Student: The target is a BD-FAE-like domain-containing protein from Paenibacillus sp. Leaf72, and the design is a 66-residue minibinder.

Target: MVGISEGVKEFETDFYQDQTSEVKAVVNFYGASDMLQMSKYPSNTDHDAPESPASTLIGAPIQENKEKARLTNPIIYISKDKMLPPFLIMHGDKDDTVPFNQSVLIYEALKETQHDVTFYKVKGAGHGRGF

Starting binder: QYSYELKDGVARFRAKDGDIYSLKIEGPDPFSPMFVVYSENDAGVSKEVLKEIREVATAALKRLLQ

Predicted complex (target, then binder):
Amino acid sequence: MVGISEGVKEFETDFYQDQTSEVKAVVNFYGASDMLQMSKYPSNTDHDAPESPASTLIGAPIQENKEKARLTNPIIYISKDKMLPPFLIMHGDKDDTVPFNQSVLIYEALKETQHDVTFYKVKGAGHGRGF
Amino acid sequence: QYSYELKDGVARFRAKDGDIYSLKIEGPDPFSPMFVVYSENDAGVSKEVLKEIREVATAALKRLLQ
Repeated sequence: MVGISEGVKEFETDFYQDQTSEVKAVVNFYGASDMLQMSKYPSNTDHDAPESPASTLIGAPIQENKEKARLTNPIIYISKDKMLPPFLIMHGDKDDTVPFNQSVLIYEALKETQHDVTFYKVKGAGHGRGF
Repeated sequence: QYSYELKDGVARFRAKDGDIYSLKIEGPDPFSPMFVVYSENDAGVSKEVLKEIREVATAALKRLLQ
């Protein structure tokens, strides 16, 4: 156990009292946001299939339990009144697994609610490759 | 180039402004990584620090995917 923060009571106090203020930025790499839209785009993965990672996450084929799929979408929790840290979003424009549009959706949601967001389209990159 | 320390899935570096930041992988999907950024001094993230965070996060991601 490394006690690197034990001597800094200010950090410990802030940590216990305001969990959202502890986070100073979020970096999102090629993430899904609205999984119900993934099958609208070409992919090497059938995201609607029962065994897909998305369906496994919610315990059902995503188009057969749309409410549960909707509740996993981070976009529905974004509002102008929420205090959010700066977001940095990165997605390869050749991603053949999670469509690039998935990052466009959350980027636009953050922008339209006037949050601090930066979006890097990684030209030529695939799913985690070529970054 | 960049300088950071990677231990137990946490990337830690000192930014040019002197503050120390930690990047920790969070979220339910290990194949769509999200780093949550903390500061040892409760410092905010300027546009300049965000560029350093991007470089560190990208480098850390490559090591974690190996």

How does it sit?

Tutor: Structures and binding effects here are all computed from modelled interfaces, not measured. Binder P33, F35 and V37 pair backbones with the target's K24–F29 stretch, mostly strand. The binder's helix covers target F29, Y30, L88, M90 and Y120. Binder D42 and K47 form salt bridges with target K24 and D116, respectively. This design is our first reference.

Student: In round one, would E40Q+R54F+L61M leave binding unaffected?

Tutor: Yes, predicted binding is essentially unchanged, so the reference stays. Binder F54 keeps arginine's partners, target L88, M90 and Y120, and adds V27 and F29. But the pose shifts, and binder M61 loses target Y30, so gains and losses may cancel.

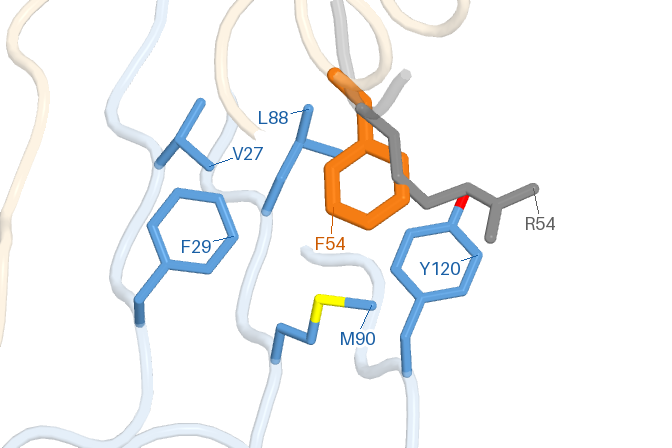
R54F beside target V27, F29, L88, M90 and Y120, with the old side chain gray, the new orange and the target blue. Throughout, dashed lines are the polar contacts of just the one model drawn; only those that persist from model to model count as bonds in the text.

Student: Does V36D+L61K+K62M impair binding?

Tutor: Yes, severely, in the prediction. Binder D36 trades nonpolar contact with target V23 for a salt bridge to K121. The binder shifts, its positions 61 and 62 disengage, and its P33 loses backbone pairing. Charges probably suit the formerly nonpolar contacts poorly.

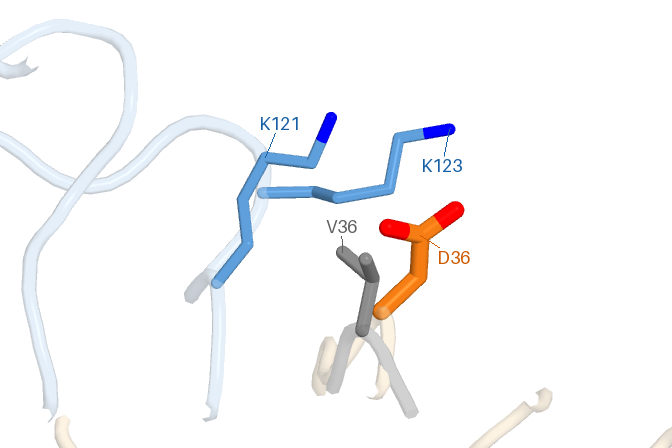
V36D near target K121 and K123, with the old binder overlaid on the new pose.

Student: Does F31M+D42I+V45S make a weaker binder?

Tutor: Yes, a much weaker one is predicted. Binder M31 makes a backbone hydrogen bond to target H127, but I42 and S45 only graze target K24 in a shifted pose. Isoleucine cannot replace the salt bridge, and serine offers little packing surface.

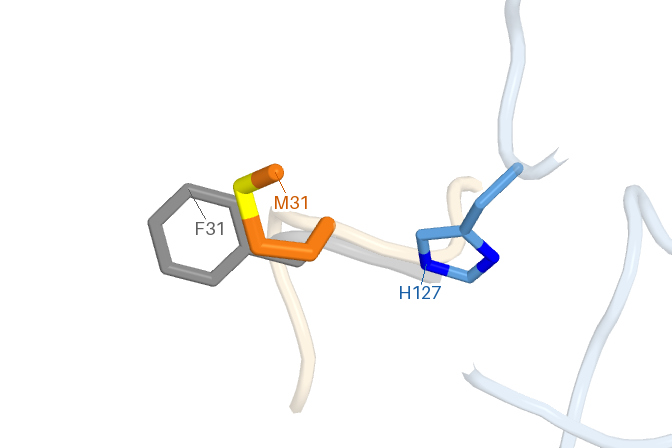
F31M beside target H127.

Student: Does S32T+E40D+K47L retain, exceed or fall short of the reference's binding?

Tutor: It is predicted to fall short. Binder T32 settles against target Y30 and G31, and D40 hydrogen-bonds to target S21. However, the salt bridges from binder positions 47 and 42 both disappear, perhaps outweighing those gains.

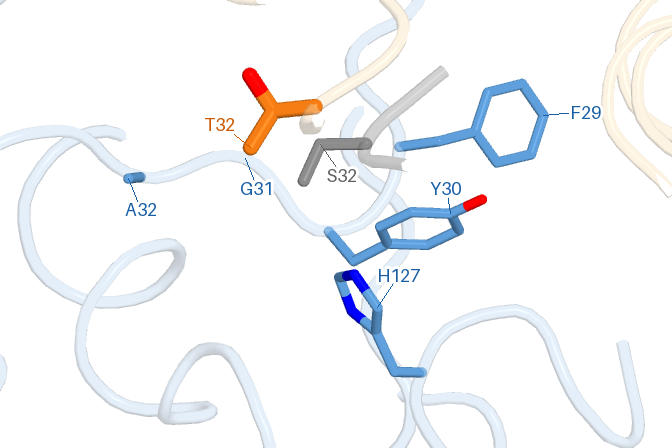
S32T with target F29, Y30, G31, A32 and H127.

Student: Does F35Y+L61V+L65N make the binder stick better?

Tutor: No, predicted binding stays roughly level, and the reference stands. Binder Y35 preserves backbone pairing with target V27, V61 still meets target F29 and Y30, and N65 hydrogen-bonds to target G128. Both salt bridges go here too, so losing them need not be decisive.

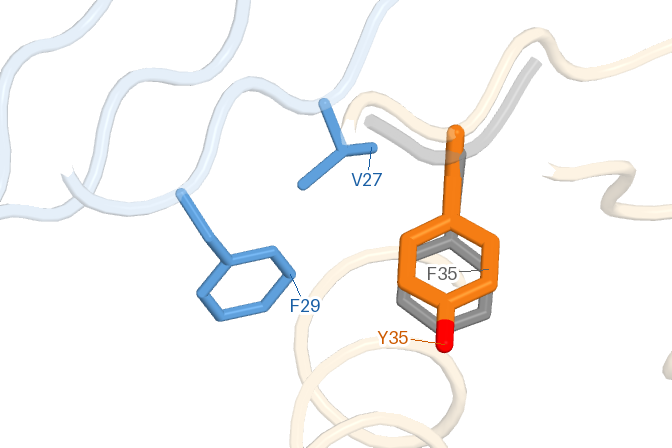
F35Y beside target V27 and F29.

Student: Would E40R+A57G+L61V leave binding unaffected?

Tutor: No, it is expected to drop. The pose moves, and binder R40 merely brushes the target. Binder G57 lacks the methyl that rested on target F29, and glycine can destabilize helices. Valine at 61 was tolerated last round, making glycine a plausible suspect.

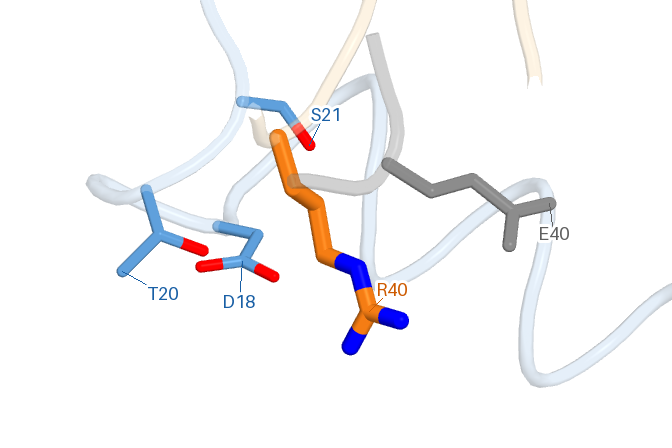
E40R near target D18, T20 and S21, with the old binder overlaid on the new pose.

Student: Does P33Y+V37L+D42W impair binding?

Tutor: Yes, the predicted loss is large, and no reliable pose emerges. All three mutations enlarge residues lying against the target's K24–F29 stretch. Crowding is possible, but there are no trustworthy contacts to confirm it.

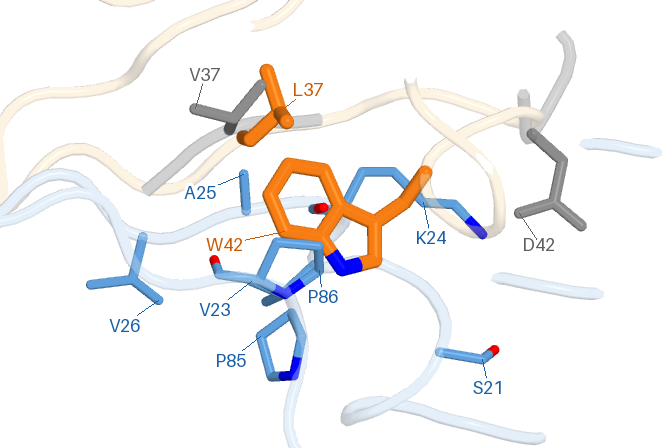
D42W and V37L near target V23, K24, A25 and V26, with the variant overlaid on the earlier pose.

Student: Is S39K+N41Y+L61F a weaker binder?

Tutor: Far weaker, by prediction, again without a dependable pose. Binder S39 lay near target K24, where another lysine might be repelled, and L61 lay against target F29 and Y30. The cause remains unresolved.

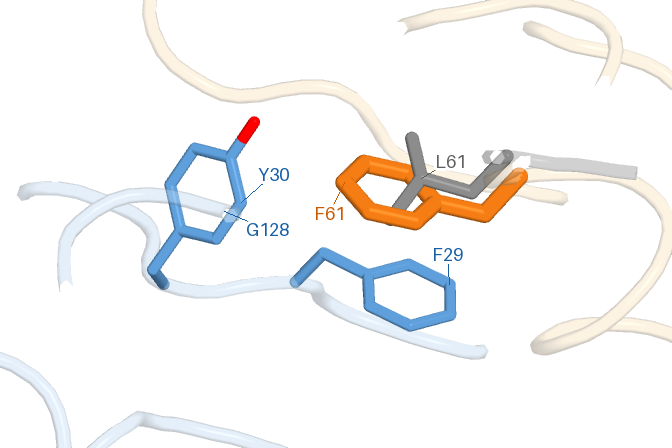
L61F with target F29, Y30 and G128.

Student: How does D29L+V36L+R63E compare with the reference?

Tutor: It exceeds it in predicted binding and becomes the reference. Binder L36 keeps target V23 and also reaches V26, plausibly filling more nonpolar space, while binder F31 gains target V98. Binder L29 and E63 make no lasting contact, though indirect contributions are possible.

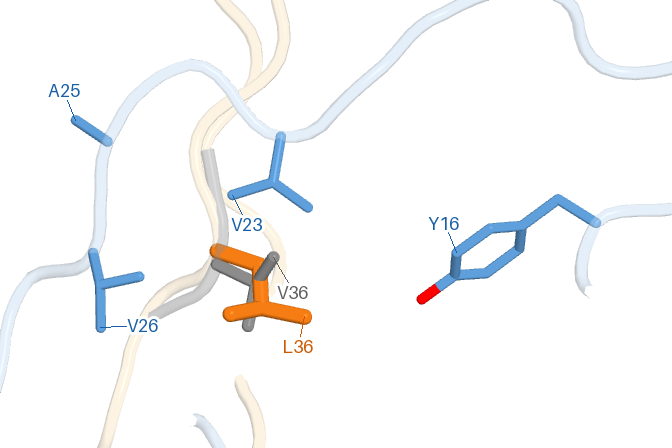
V36L with target Y16, V23, A25 and V26.

Student: Does F31P+V37A+L50Q improve on this reference?

Tutor: No, predicted binding worsens. Binder P31 keeps the backbone bond to target H127 but gives up phenylalanine's packing against H47, P53 and V98, a likely cost. Binder A37 preserves strand pairing, and Q50 adds a hydrogen bond to target D116, apparently without compensating.

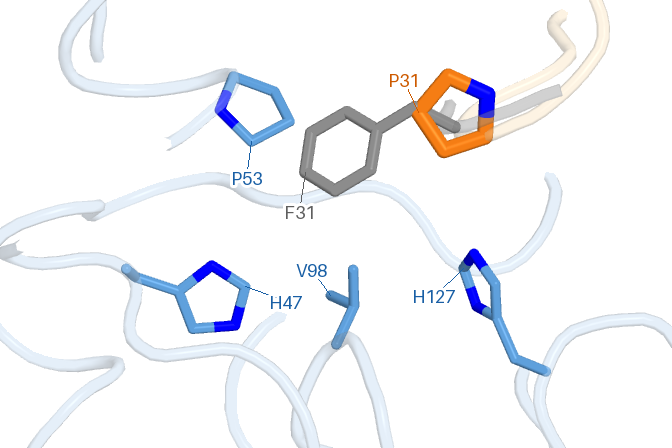
F31P with target H47, P53, V98 and H127.

Student: Would L50I+R54M+L61F leave binding unaffected?

Tutor: No, modelled binding drops sharply. All three positions keep their target partners, although binder F31 loses target V98. The contacts don't explain so large a fall.

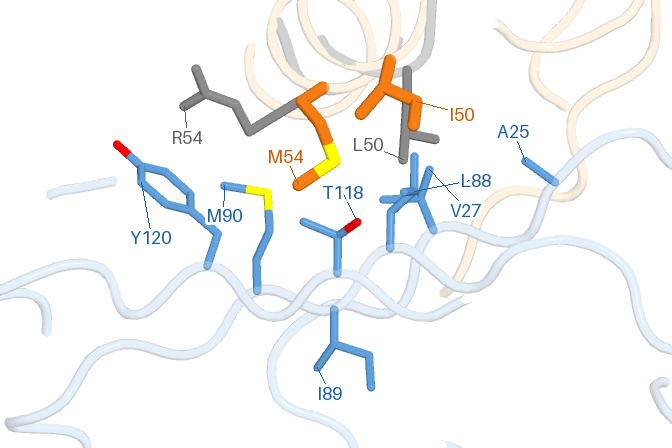
R54M and L50I near target V27, L88, M90 and Y120.

Student: Does E26N+G27Q+D42N impair binding?

Tutor: No, predicted binding improves, making this the reference. Binder N42 replaces the salt bridge to target K24 with a hydrogen bond. Binder N26 and Q27 form no stable contacts, but nearby L29, P30 and F31 gain target A32, P53 and T45, respectively. The loop may sit better, though no single mutation can take credit.

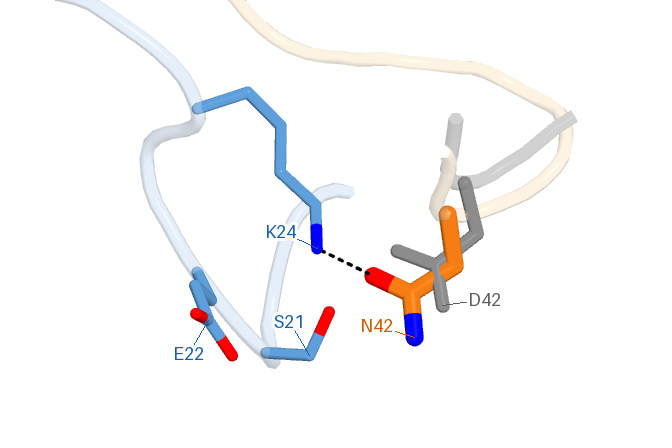
D42N with target S21, E22 and K24.

Student: Is V37M+V45T+K62R weaker?

Tutor: Yes, it is predicted to be weaker. Binder M37 preserves strand pairing, but the more polar T45 scarcely reaches target K24. Binder R62 keeps its hydrogen bond to target F131 while losing the packing there. These small losses may add up.

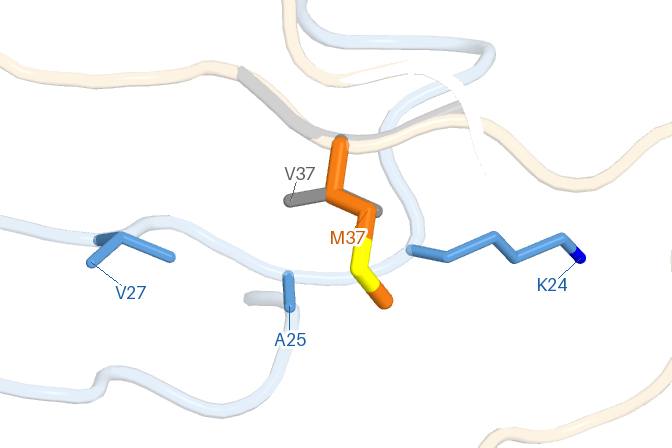
V37M with target K24, A25 and V27.

Student: Does P33W+Y38N+A43M match the reference?

Tutor: It falls short in the prediction. Binder W33 keeps proline's contacts, and M43 still only skims target K24. The smaller N38 loses target E22, and binder R54 loses target L88. Reduced packing, or losing proline's rigidity, could be responsible.

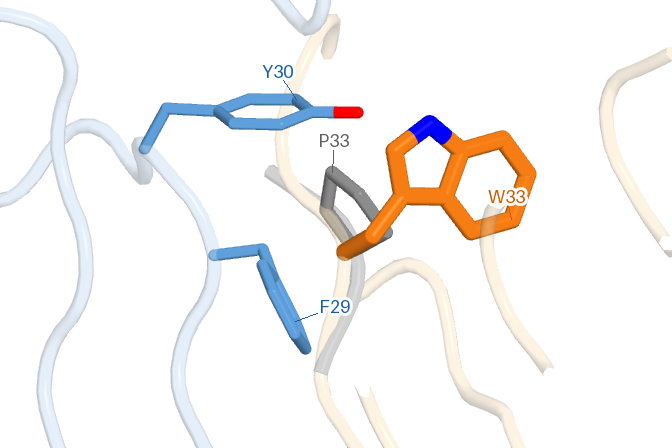
P33W beside target F29 and Y30.

Student: Does L36F+L50F+A57V stick better?

Tutor: No, predicted binding is much worse. Binder F36 adds target D18, F50 adds target A25 and P86, and V57 keeps target V27 and F29. Extra contact need not mean better fit: the added bulk may strain the interface.

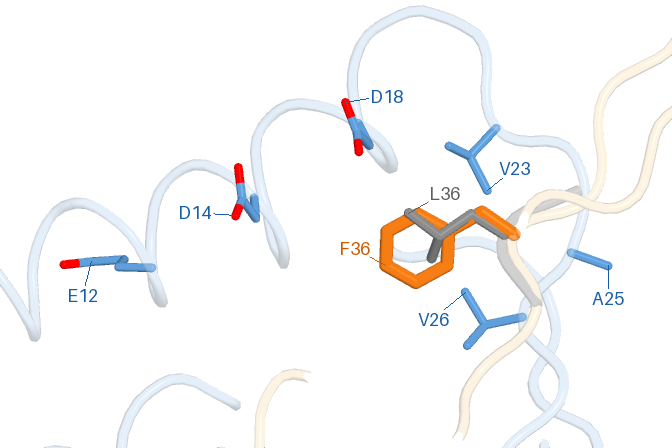
L36F with target D18, V23, A25 and V26.

Student: Would Q27K+L36I+A57Y leave binding unaffected?

Tutor: No, it is expected to plunge, with no credible pose. Tyrosine may not fit where binder A57 met target V27 and F29, but the other mutations could also contribute.

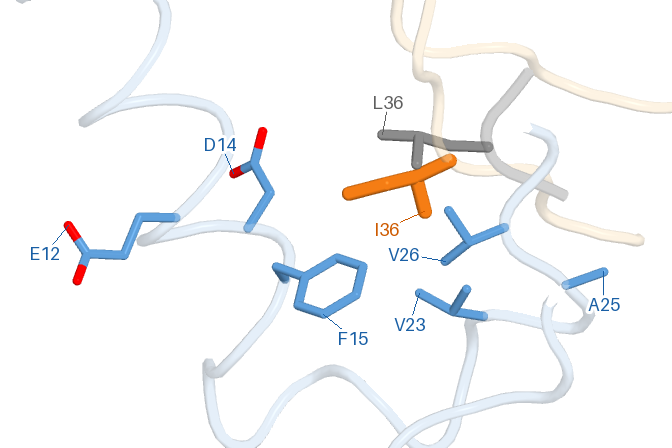
L36I near target V23, A25 and V26.

Student: Which design is best overall, and what does this target want?

Tutor: The best carries D29L+V36L+R63E and E26N+G27Q+D42N. Its modelled interface is confident, and its predicted binding is far better than the start's.

Final binder: QYSYELKDGVARFRAKDGDIYSLKINQPLPFSPMFLVYSENNAGVSKEVLKEIREVATAALKELLQ

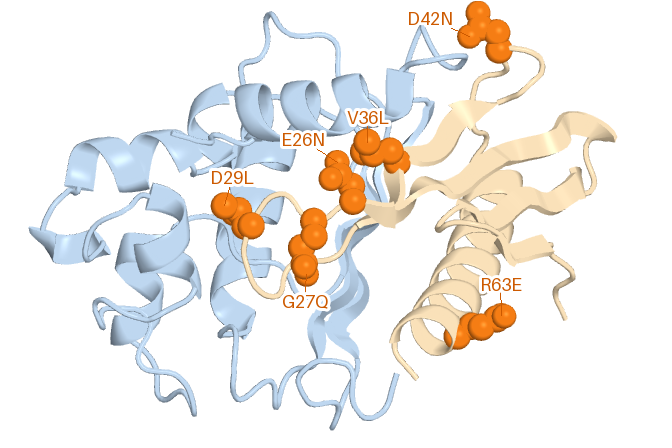
The final complex, with the target pale blue, the binder pale orange and changed side chains as orange spheres.

Tutor: Because mutations came in groups, individual preferences are inferences. The predictions favor backbone pairing through binder P33, F35 and V37, with leucine at 36 over target V23 and V26. They favor an aromatic ring at binder 31 against target H47, P53 and V98. Target K24 seems suited to a small polar partner at binder 42 and valine at 45.

On the binder's helix, they favor leucine at 50 against target L88, alanine at 57 and a medium nonpolar residue at 61 against target F29, and lysine at 62 against target F131. Position 54 covers target L88, M90 and Y120 with arginine, and appears to tolerate phenylalanine.

The predictions discourage charge at binder 36 or 61, phenylalanine at 61, added bulk at 33 or 42, and replacing V37, L50 or A57.